# Editing a minibinder against an Aha1-like domain

The starting design was a largely helical, 86-residue minibinder that lay with its first helix against the target, an Activator of Hsp90 ATPase homologue 1/2-like C-terminal domain-containing protein.

Target sequence: MANPQTQQAISLEVRRTIDAPRSKVYAAWTDPKQFEQWFPPEGFECKVADMDLRPGGSYRVGVKPADDDMFYAFGTYKEVRPPERLAFTWGWTDSDHDWNNSLVTIDFHDAGGKTEIVIKHEGFSSEAPRDEHTIGWNKCIDRVAQLVSKS

Starting design: LVKIDPKMGFFAVVAVTRIVRKYAKPIEGGELSEKEFLEIVAREFSSLRELFLKLRRIAEKGELSPSQELLYRIMEKNKDDNPDIQ

Folding the sequences together gives this model.
Amino acid sequence: MANPQTQQAISLEVRRTIDAPRSKVYAAWTDPKQFEQWFPPEGFECKVADMDLRPGGSYRVGVKPADDDMFYAFGTYKEVRPPERLAFTWGWTDSDHDWNNSLVTIDFHDAGGKTEIVIKHEGFSSEAPRDEHTIGWNKCIDRVAQLVSKS
Amino acid sequence: LVKIDPKMGFFAVVAVTRIVRKYAKPIEGGELSEKEFLEIVAREFSSLRELFLKLRRIAEKGELSPSQELLYRIMEKNKDDNPDIQ
Repeated sequence: MANPQTQQAISLEVRRTIDAPRSKVYAAWTDPKQFEQWFPPEGFECKVADMDLRPGGSYRVGVKPADDDMFYAFGTYKEVRPPERLAFTWGWTDSDHDWNNSLVTIDFHDAGGKTEIVIKHEGFSSEAPRDEHTIGWNKCIDRVAQLVSKS
Repeated sequence: LVKIDPKMGFFAVVAVTRIVRKYAKPIEGGELSEKEFLEIVAREFSSLRELFLKLRRIAEKGELSPSQELLYRIMEKNKDDNPDIQ
């Protein structure tokens, strides 16, 4: 009959409760100085080249391994509703895949003074890039949690 | 210097694409051997074995990208002679 992989939107969802209020968790994603601290893997440099936080605004975030040129995540914001919602398209400048206009939607739910962050990412053409981004978003959330728990 | 962990998810994927795109033509043209290329990859990634196993699982699903396929084929071809892949 039908191949489910060719007939379904391929997406991911990552859900986590972070011991910090929504205003702090949301700021981690929307303050360029904070974004630069959690986004790169350890030992990489990160620079927010663009972050125009409005519907239709663009963003471009570079990461740099020690012995190589910078590469970029980039996209366009679709929703900017502090402190509860952020939505943006997502791509990489160095990708073989055609999902460079995939959609990330982040909800920041109040959970008794803590934050339940829910990341949905849709528009993958196959399971492998979806799985790699699931791993990536989980590790990013770990670092966000560490950042916002300081002080 | 911190090497790229193949388990980093999308950072590892992008790193593979970049390193392959940088060296594909030198390899094709014979200016760079496959062994030399794998030495370059070994300097960038924390574990060639983990990278190979990840690419093999993607290959088993038929989902390798063009860059991943090039790297995987070189690693597969050279695995018996490369202790870092074993």

From that helix, the binder's Phe10, Phe11 and Val14 met an aromatic patch that included the target's Phe39, Phe71 and Trp92. Acidic target residues bordered the patch, and the binder's Arg18, Arg21, Lys54 and Lys61 formed salt bridges with them.

All structures and outcomes here are model predictions, untested by experiment. Each variant was compared with the parent, the best design up to that point, and every edited position belongs to the binder.

## Valine 13 to serine

Changing valine 13 to serine left predicted binding unchanged, so the parent stayed. On the first helix, valine's packing against the target's Glu132 became a hydrogen bond. The binder's Phe10 lost its backbone hydrogen bond to the same glutamate, which may have offset any benefit.

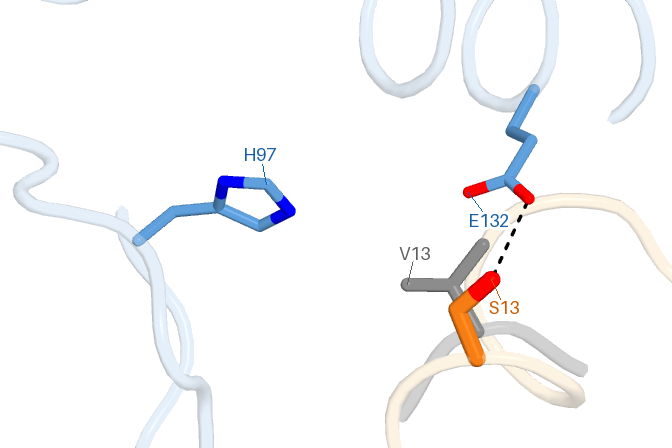
Valine 13 to serine beside the target's His97 and Glu132, with the old side chain gray, the new one orange and target residues blue. The close-ups each come from a single predicted structure, whose polar contacts are dashed; the description keeps to bonds found in a majority of the models.

## Lysine 7 to tyrosine and threonine 17 to lysine

Together, lysine 7 to tyrosine and threonine 17 to lysine gave a predicted loss and were dropped. Loop position 7 only grazed the target either way. On the first helix, Lys17 kept threonine's contact with the target's Ser95 but not Asp94, while the binder's Arg21 and Ser65 lost polar bonds to the target's Asp96. The long lysine may have disturbed that loop, though the edits cannot be separated.

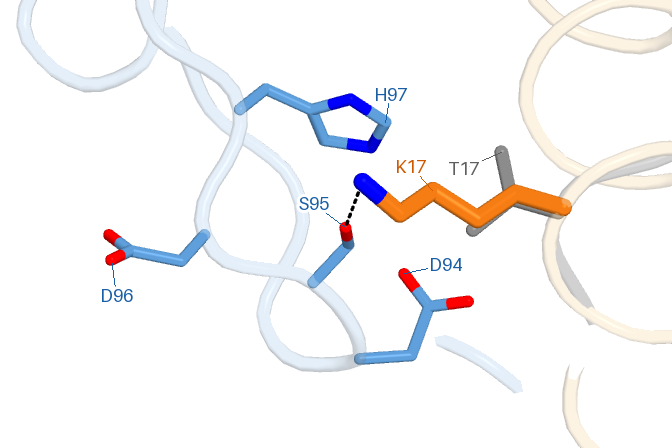
Threonine 17 to lysine beside the target's Asp94, Ser95 and Asp96.

## Arginine 43 to glutamate

With arginine 43 to glutamate, predicted binding was unchanged, and the parent was retained. Neither side chain made lasting contact with the target from this spot on the second helix, which probably explains why reversing the charge mattered so little.

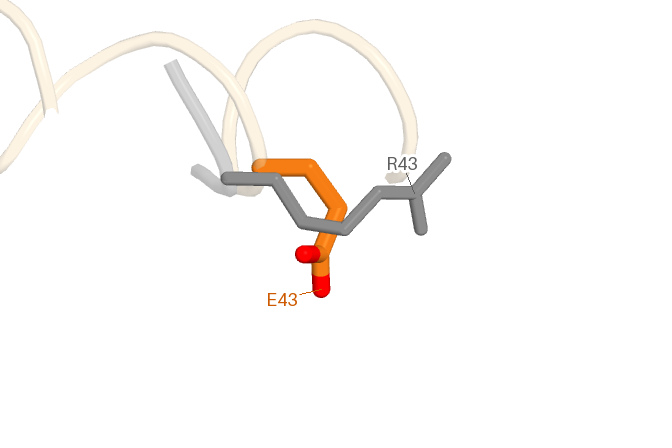
Arginine 43 to glutamate, with no target residue near enough to draw.

## Valine 2 to isoleucine

Valine 2 to isoleucine made no real difference to the modelled interaction and was not kept. Near the binder's N terminus, valine rested on the target's Gly43, and the larger isoleucine also reached Glu42. Extra contact with this polar loop apparently offered little.

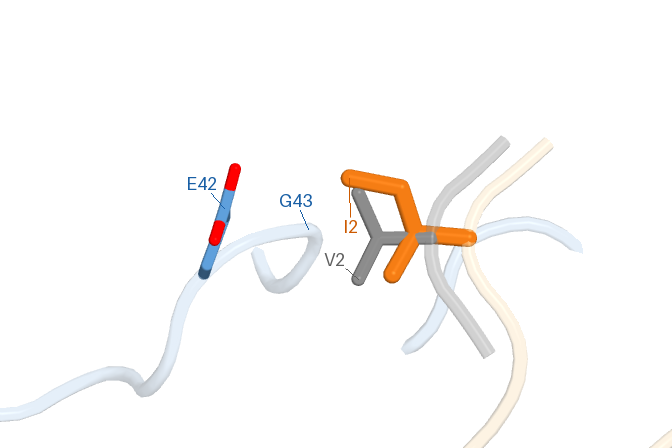
Valine 2 to isoleucine beside the target's Glu42 and Gly43.

## Lysine 7 to glutamate and serine 67 to asparagine

Pairing lysine 7 to glutamate with serine 67 to asparagine left predicted binding where it was, and neither edit was kept. Position 7 stayed at the fringe. On the fourth helix, Asn67 preserved a hydrogen bond to the target's Asp96, although the backbone bond was lost. Another small polar residue seemed able to do much of serine's job.

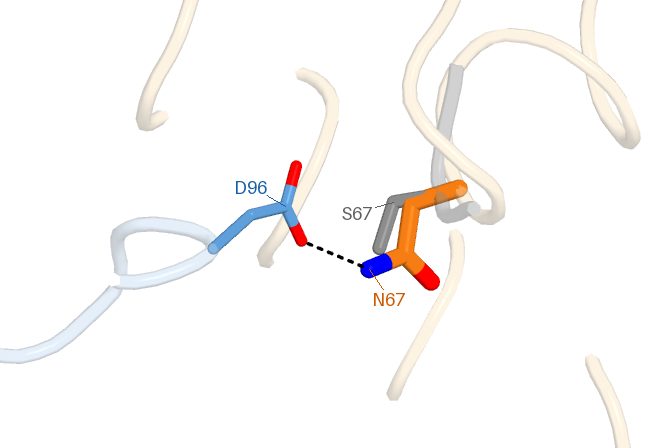
Serine 67 to asparagine beside the target's Asp96.

## Isoleucine 58 to methionine

The modelled interaction got weaker with isoleucine 58 to methionine, so the parent stood. Isoleucine had packed from the third helix onto the target's Ala128, which methionine merely brushed. The binder's Lys61 also lost its salt bridge to the target's Asp131. A branched side chain probably seated this helix better than a flexible one.

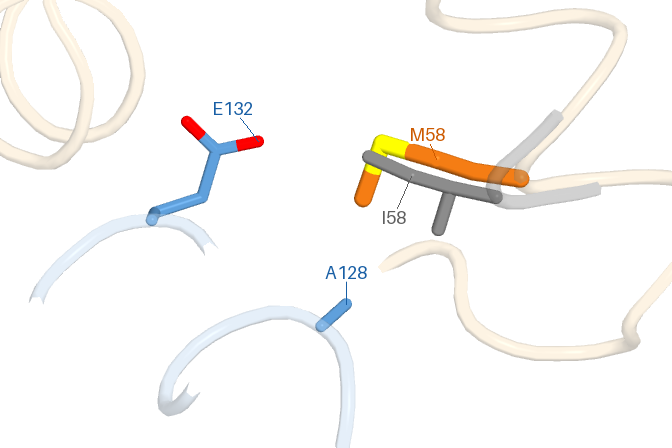
Isoleucine 58 to methionine beside the target's Ala128 and Glu132.

## Alanine 15 to methionine

Alanine 15 to methionine produced a predicted gain, and this variant became the parent. Alanine had made no steady contact from the first helix, whereas methionine reached the target's Phe44, Pro65 and Phe71. Its long nonpolar side chain probably covered hydrophobic surface that had been left unused.

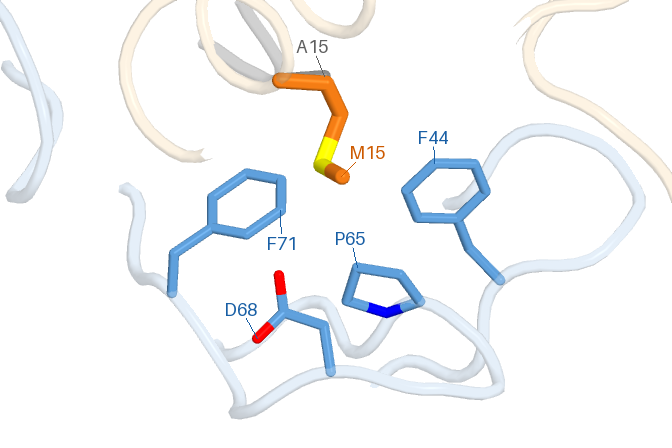
Alanine 15 to methionine beside the target's Phe44, Pro65 and Phe71.

## Phenylalanine 11 to glutamate and glutamate 44 to arginine

Predicted binding improved with phenylalanine 11 to glutamate plus glutamate 44 to arginine, and both were carried forward. On the second helix, Glu44 had no steady contact in the parent, but Arg44 formed a salt bridge with the target's Asp68. On the first, Glu11 kept phenylalanine's contacts with the target's Pro41 and Trp92 and exchanged Phe39 and Val63 for Phe44 and Phe71.

The binder's Phe10 also shifted, leaving the target's Gly136 and meeting Ser95, Trp99 and Pro129. The salt bridge was the easier change to rationalize, since a carboxylate is an odd partner for aromatic rings, but neither edit was tried alone.

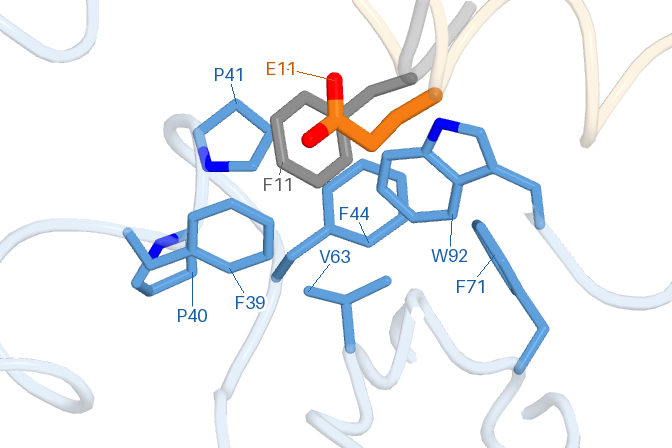
Phenylalanine 11 to glutamate among the target's Phe39, Pro41, Phe44, Val63, Phe71 and Trp92.

## Leucine 1 to methionine

Leucine 1 to methionine reduced predicted binding and was discarded. The terminal leucine had touched the target's Ala66 and Asp67, and methionine held only Asp67. The binder's Phe10 also slid back toward the target's Gly136, away from Trp99 and Pro129, a distant change that the local contacts did not explain.

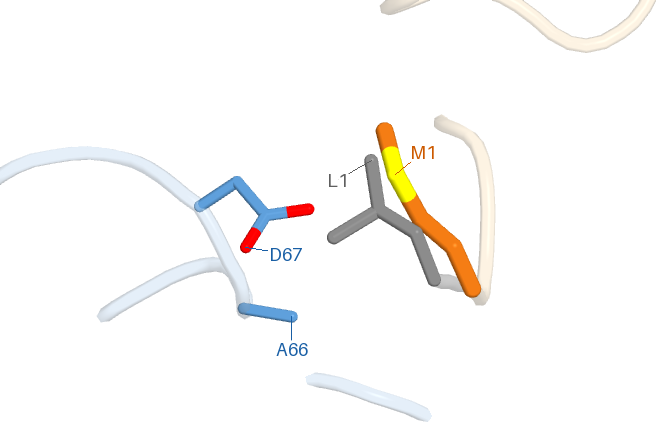
Leucine 1 to methionine beside the target's Ala66 and Asp67.

## Arginine 18 to methionine

A predicted loss followed arginine 18 to methionine, leaving the parent in place. From the first helix, arginine had formed salt bridges with the target's Asp68 and Asp94 and a hydrogen bond to the backbone of Asp69. Methionine still packed against the target's Phe71 and Asp94 but made none of those bonds, suggesting that the charged tip mattered beyond the side chain's length.

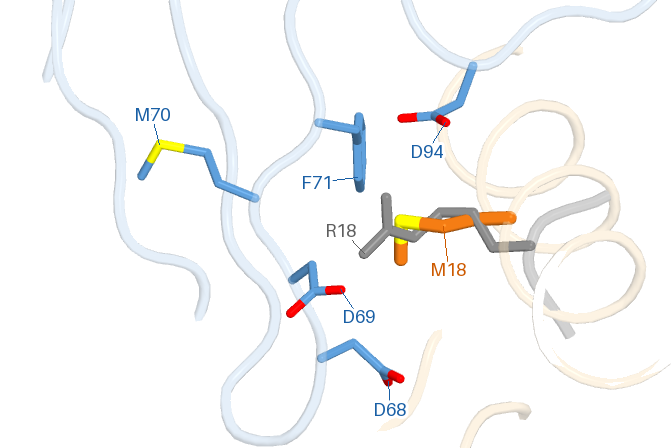
Arginine 18 to methionine beside the target's Asp68, Asp69, Phe71 and Asp94.

## Phenylalanine 10 to glycine

Phenylalanine 10 to glycine caused a large predicted loss and was rejected. The ring had nestled among the target's Trp92, His97, Trp99, Pro129 and His133, and without it the binder could not be placed reliably. Glycine presumably emptied that pocket and may also have loosened the start of the first helix.

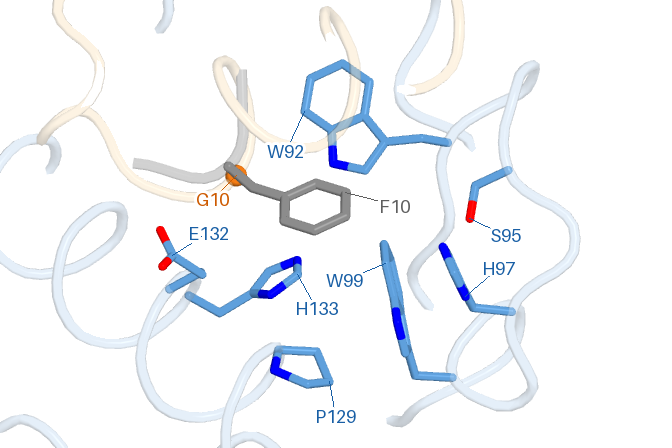
Phenylalanine 10 to glycine amid the target's Trp92, His97, Trp99, Pro129 and His133.

## Arginine 44 to valine

The modelled interaction became much weaker with arginine 44 to valine, so arginine stayed. Short, uncharged valine lost the salt bridge to the target's Asp68 and found no other partner, and the binder's Phe10 again left the target's Trp99 and Pro129. This supported a real role for Arg44, without revealing whether Glu11 had helped.

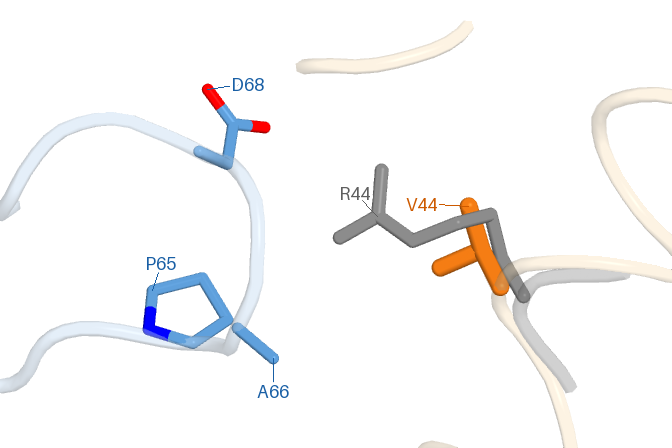
Arginine 44 to valine beside the target's Pro65, Ala66 and Asp68.

## Threonine 17 to asparagine

Threonine 17 to asparagine sharply reduced predicted binding and was not kept. In this parent, threonine only skimmed the target's loop from Asp94 to Asp96. Asparagine hydrogen-bonded to the backbone of Asp94 and packed on Ser95, yet the binder's Phe10 slipped from the target's Trp99 and Pro129. As with lysine here, a longer side chain may have fitted the loop at the expense of contacts elsewhere.

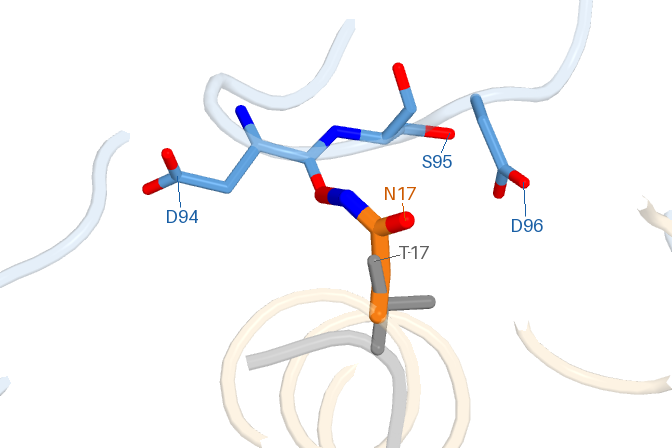
Threonine 17 to asparagine beside the target's Asp94, Ser95 and Asp96.

## Methionine 8 to tyrosine and arginine 18 to methionine

Combining methionine 8 to tyrosine with arginine 18 to methionine gave a large predicted loss, and the parent remained. In the N-terminal loop, Tyr8 kept methionine's contact with the target's Pro41 but traded Phe44 for Lys139. Met18 again lacked arginine's polar bonds. Since that edit alone had cost less, the bulky tyrosine probably added to the damage.

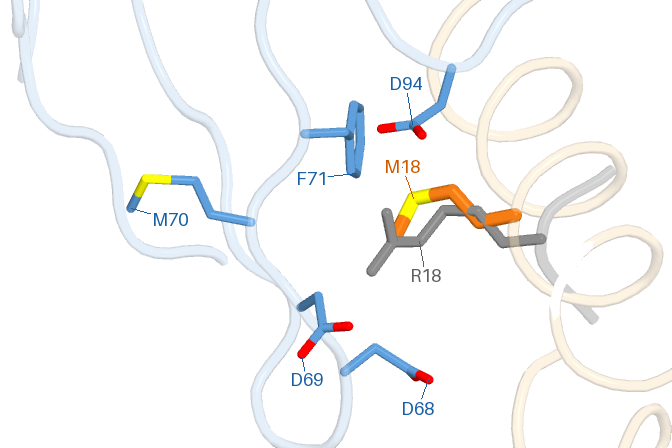
Arginine 18 to methionine in the double variant, beside the target's Asp68, Asp69, Phe71 and Asp94.

## Valine 13 to serine, revisited

On the current parent, valine 13 to serine improved predicted binding and was carried forward. As before, a hydrogen bond replaced packing against the target's Glu132, a natural match of hydroxyl and carboxylate. This time the binder's Phe10 had no backbone bond to that glutamate left to lose, which may be why the same edit now paid off.

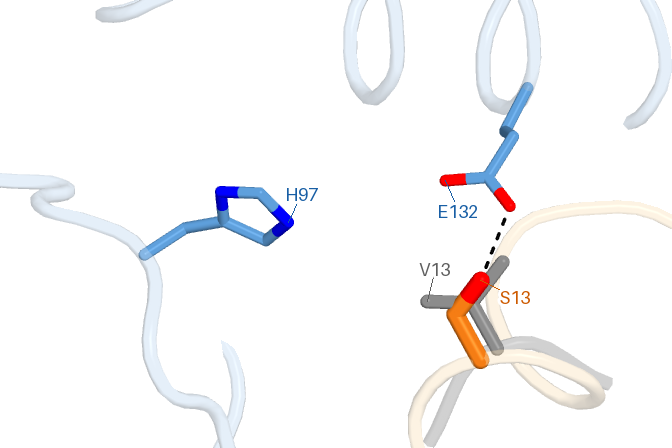
Valine 13 to serine on the later parent, beside the target's His97 and Glu132.

## Lysine 7 to glutamate and serine 65 to histidine

Predicted binding fell steeply with lysine 7 to glutamate and serine 65 to histidine, and both were dropped. No dependable arrangement of the complex emerged. Ser65, in the loop before the fourth helix, had packed against and hydrogen-bonded to the target's Asp96, where a histidine ring may not fit. Glu7 had been tolerated in an earlier pair, making histidine the likelier, though unproven, cause.

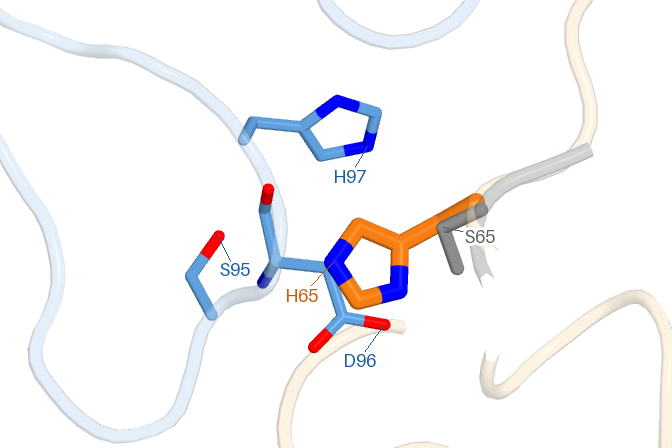
Serine 65 to histidine, laid onto the parent's pose, beside the target's Ser95, Asp96 and His97.

## Lysine 7 to isoleucine

Lysine 7 to isoleucine weakened the modelled interaction, so lysine was retained. Both side chains only grazed the target's Ile135 and Lys139, so direct contacts did not account for the result. The effect may have been indirect, as the binder's Phe10 lost the target's His97, Trp99 and Pro129.

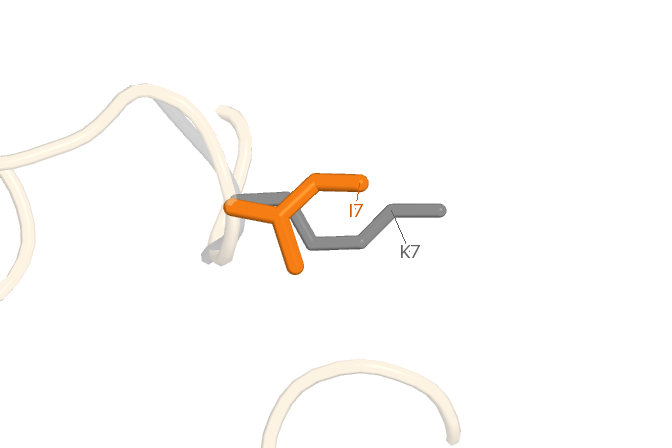
Lysine 7 to isoleucine, with no target residue within drawing range.

## Valine 14 to isoleucine

Predicted binding held steady with valine 14 to isoleucine, and the parent was kept. From the first helix, isoleucine preserved valine's packing on the target's Phe71 and Trp92 but lost Asp94. The aromatic patch seemed to accept either branched side chain.

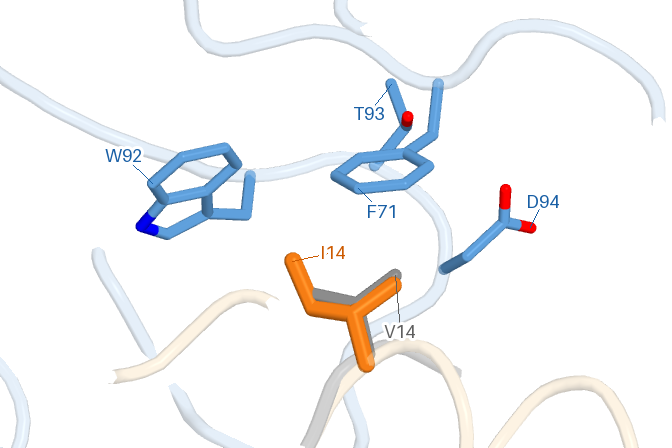
Valine 14 to isoleucine beside the target's Phe71, Trp92 and Asp94.

## Leucine 1 to glutamine and glycine 9 to methionine

Leucine 1 to glutamine with glycine 9 to methionine brought a large predicted loss and was rejected. Gln1 lost leucine's contact with the target's Ala66. Just before the first helix, Met9 pressed on the target's Glu132 and Ile135, which glycine had scarcely touched. The pose shifted, and the binder's Met8 left the target's Pro41 and Phe44. Crowding at position 9 was plausible, but neither edit was isolated.

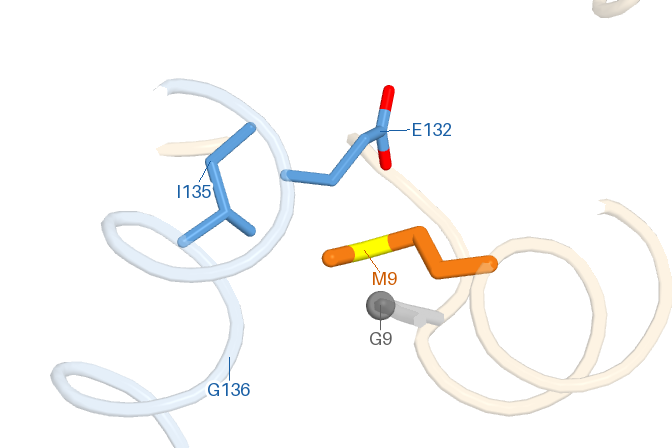
Glycine 9 to methionine beside the target's Glu132, Ile135 and Gly136.

## What this target wants from a binder

The best design combined alanine 15 to methionine, phenylalanine 11 to glutamate, glutamate 44 to arginine and valine 13 to serine. Its predicted binding was greatly improved over the start, and its interface was modelled with confidence.

Final design: LVKIDPKMGFEASVMVTRIVRKYAKPIEGGELSEKEFLEIVARRFSSLRELFLKLRRIAEKGELSPSQELLYRIMEKNKDDNPDIQ

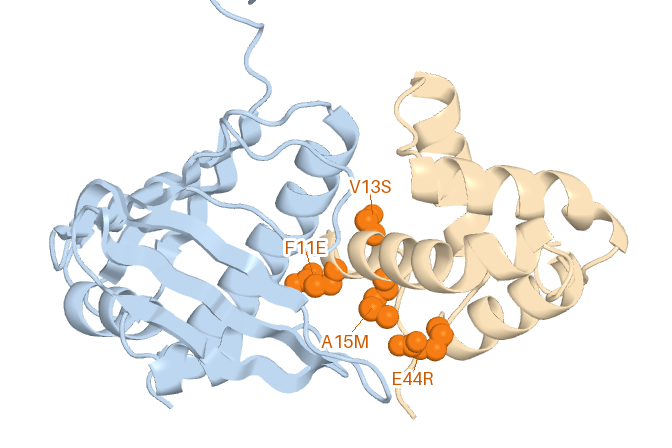
The final complex, with the target pale blue, the binder pale orange and the side chains that differ from the start as orange spheres.

The predictions favored a hydrophobic center on the binder's first helix: an aromatic ring at 10 among the target's Trp92, Trp99 and Pro129, a branched aliphatic residue at 14 against Phe71 and Trp92, and methionine at 15 reaching Pro65. Glutamate at 11 was accommodated, though its own contribution remained unknown.

Around that center, they favored partners for the target's acidic side chains: arginine at binder positions 18 and 44 for Asp68, with the former also engaging Asp94, small polar residues at 65 and 67 for Asp96, and serine at 13 for Glu132 once the other edits were present. Isoleucine at 58 suited the target's Ala128 better than methionine did.

The changes to avoid were removing the binder's Phe10 ring or either of those arginines, lengthening Thr17, replacing Leu1 with methionine or Lys7 with isoleucine, and probably adding bulk at 8, 9 or 65. A new contact was not enough by itself, and many variants with weaker predicted binding had also drawn the binder's Phe10 away from the target's Trp99 and Pro129.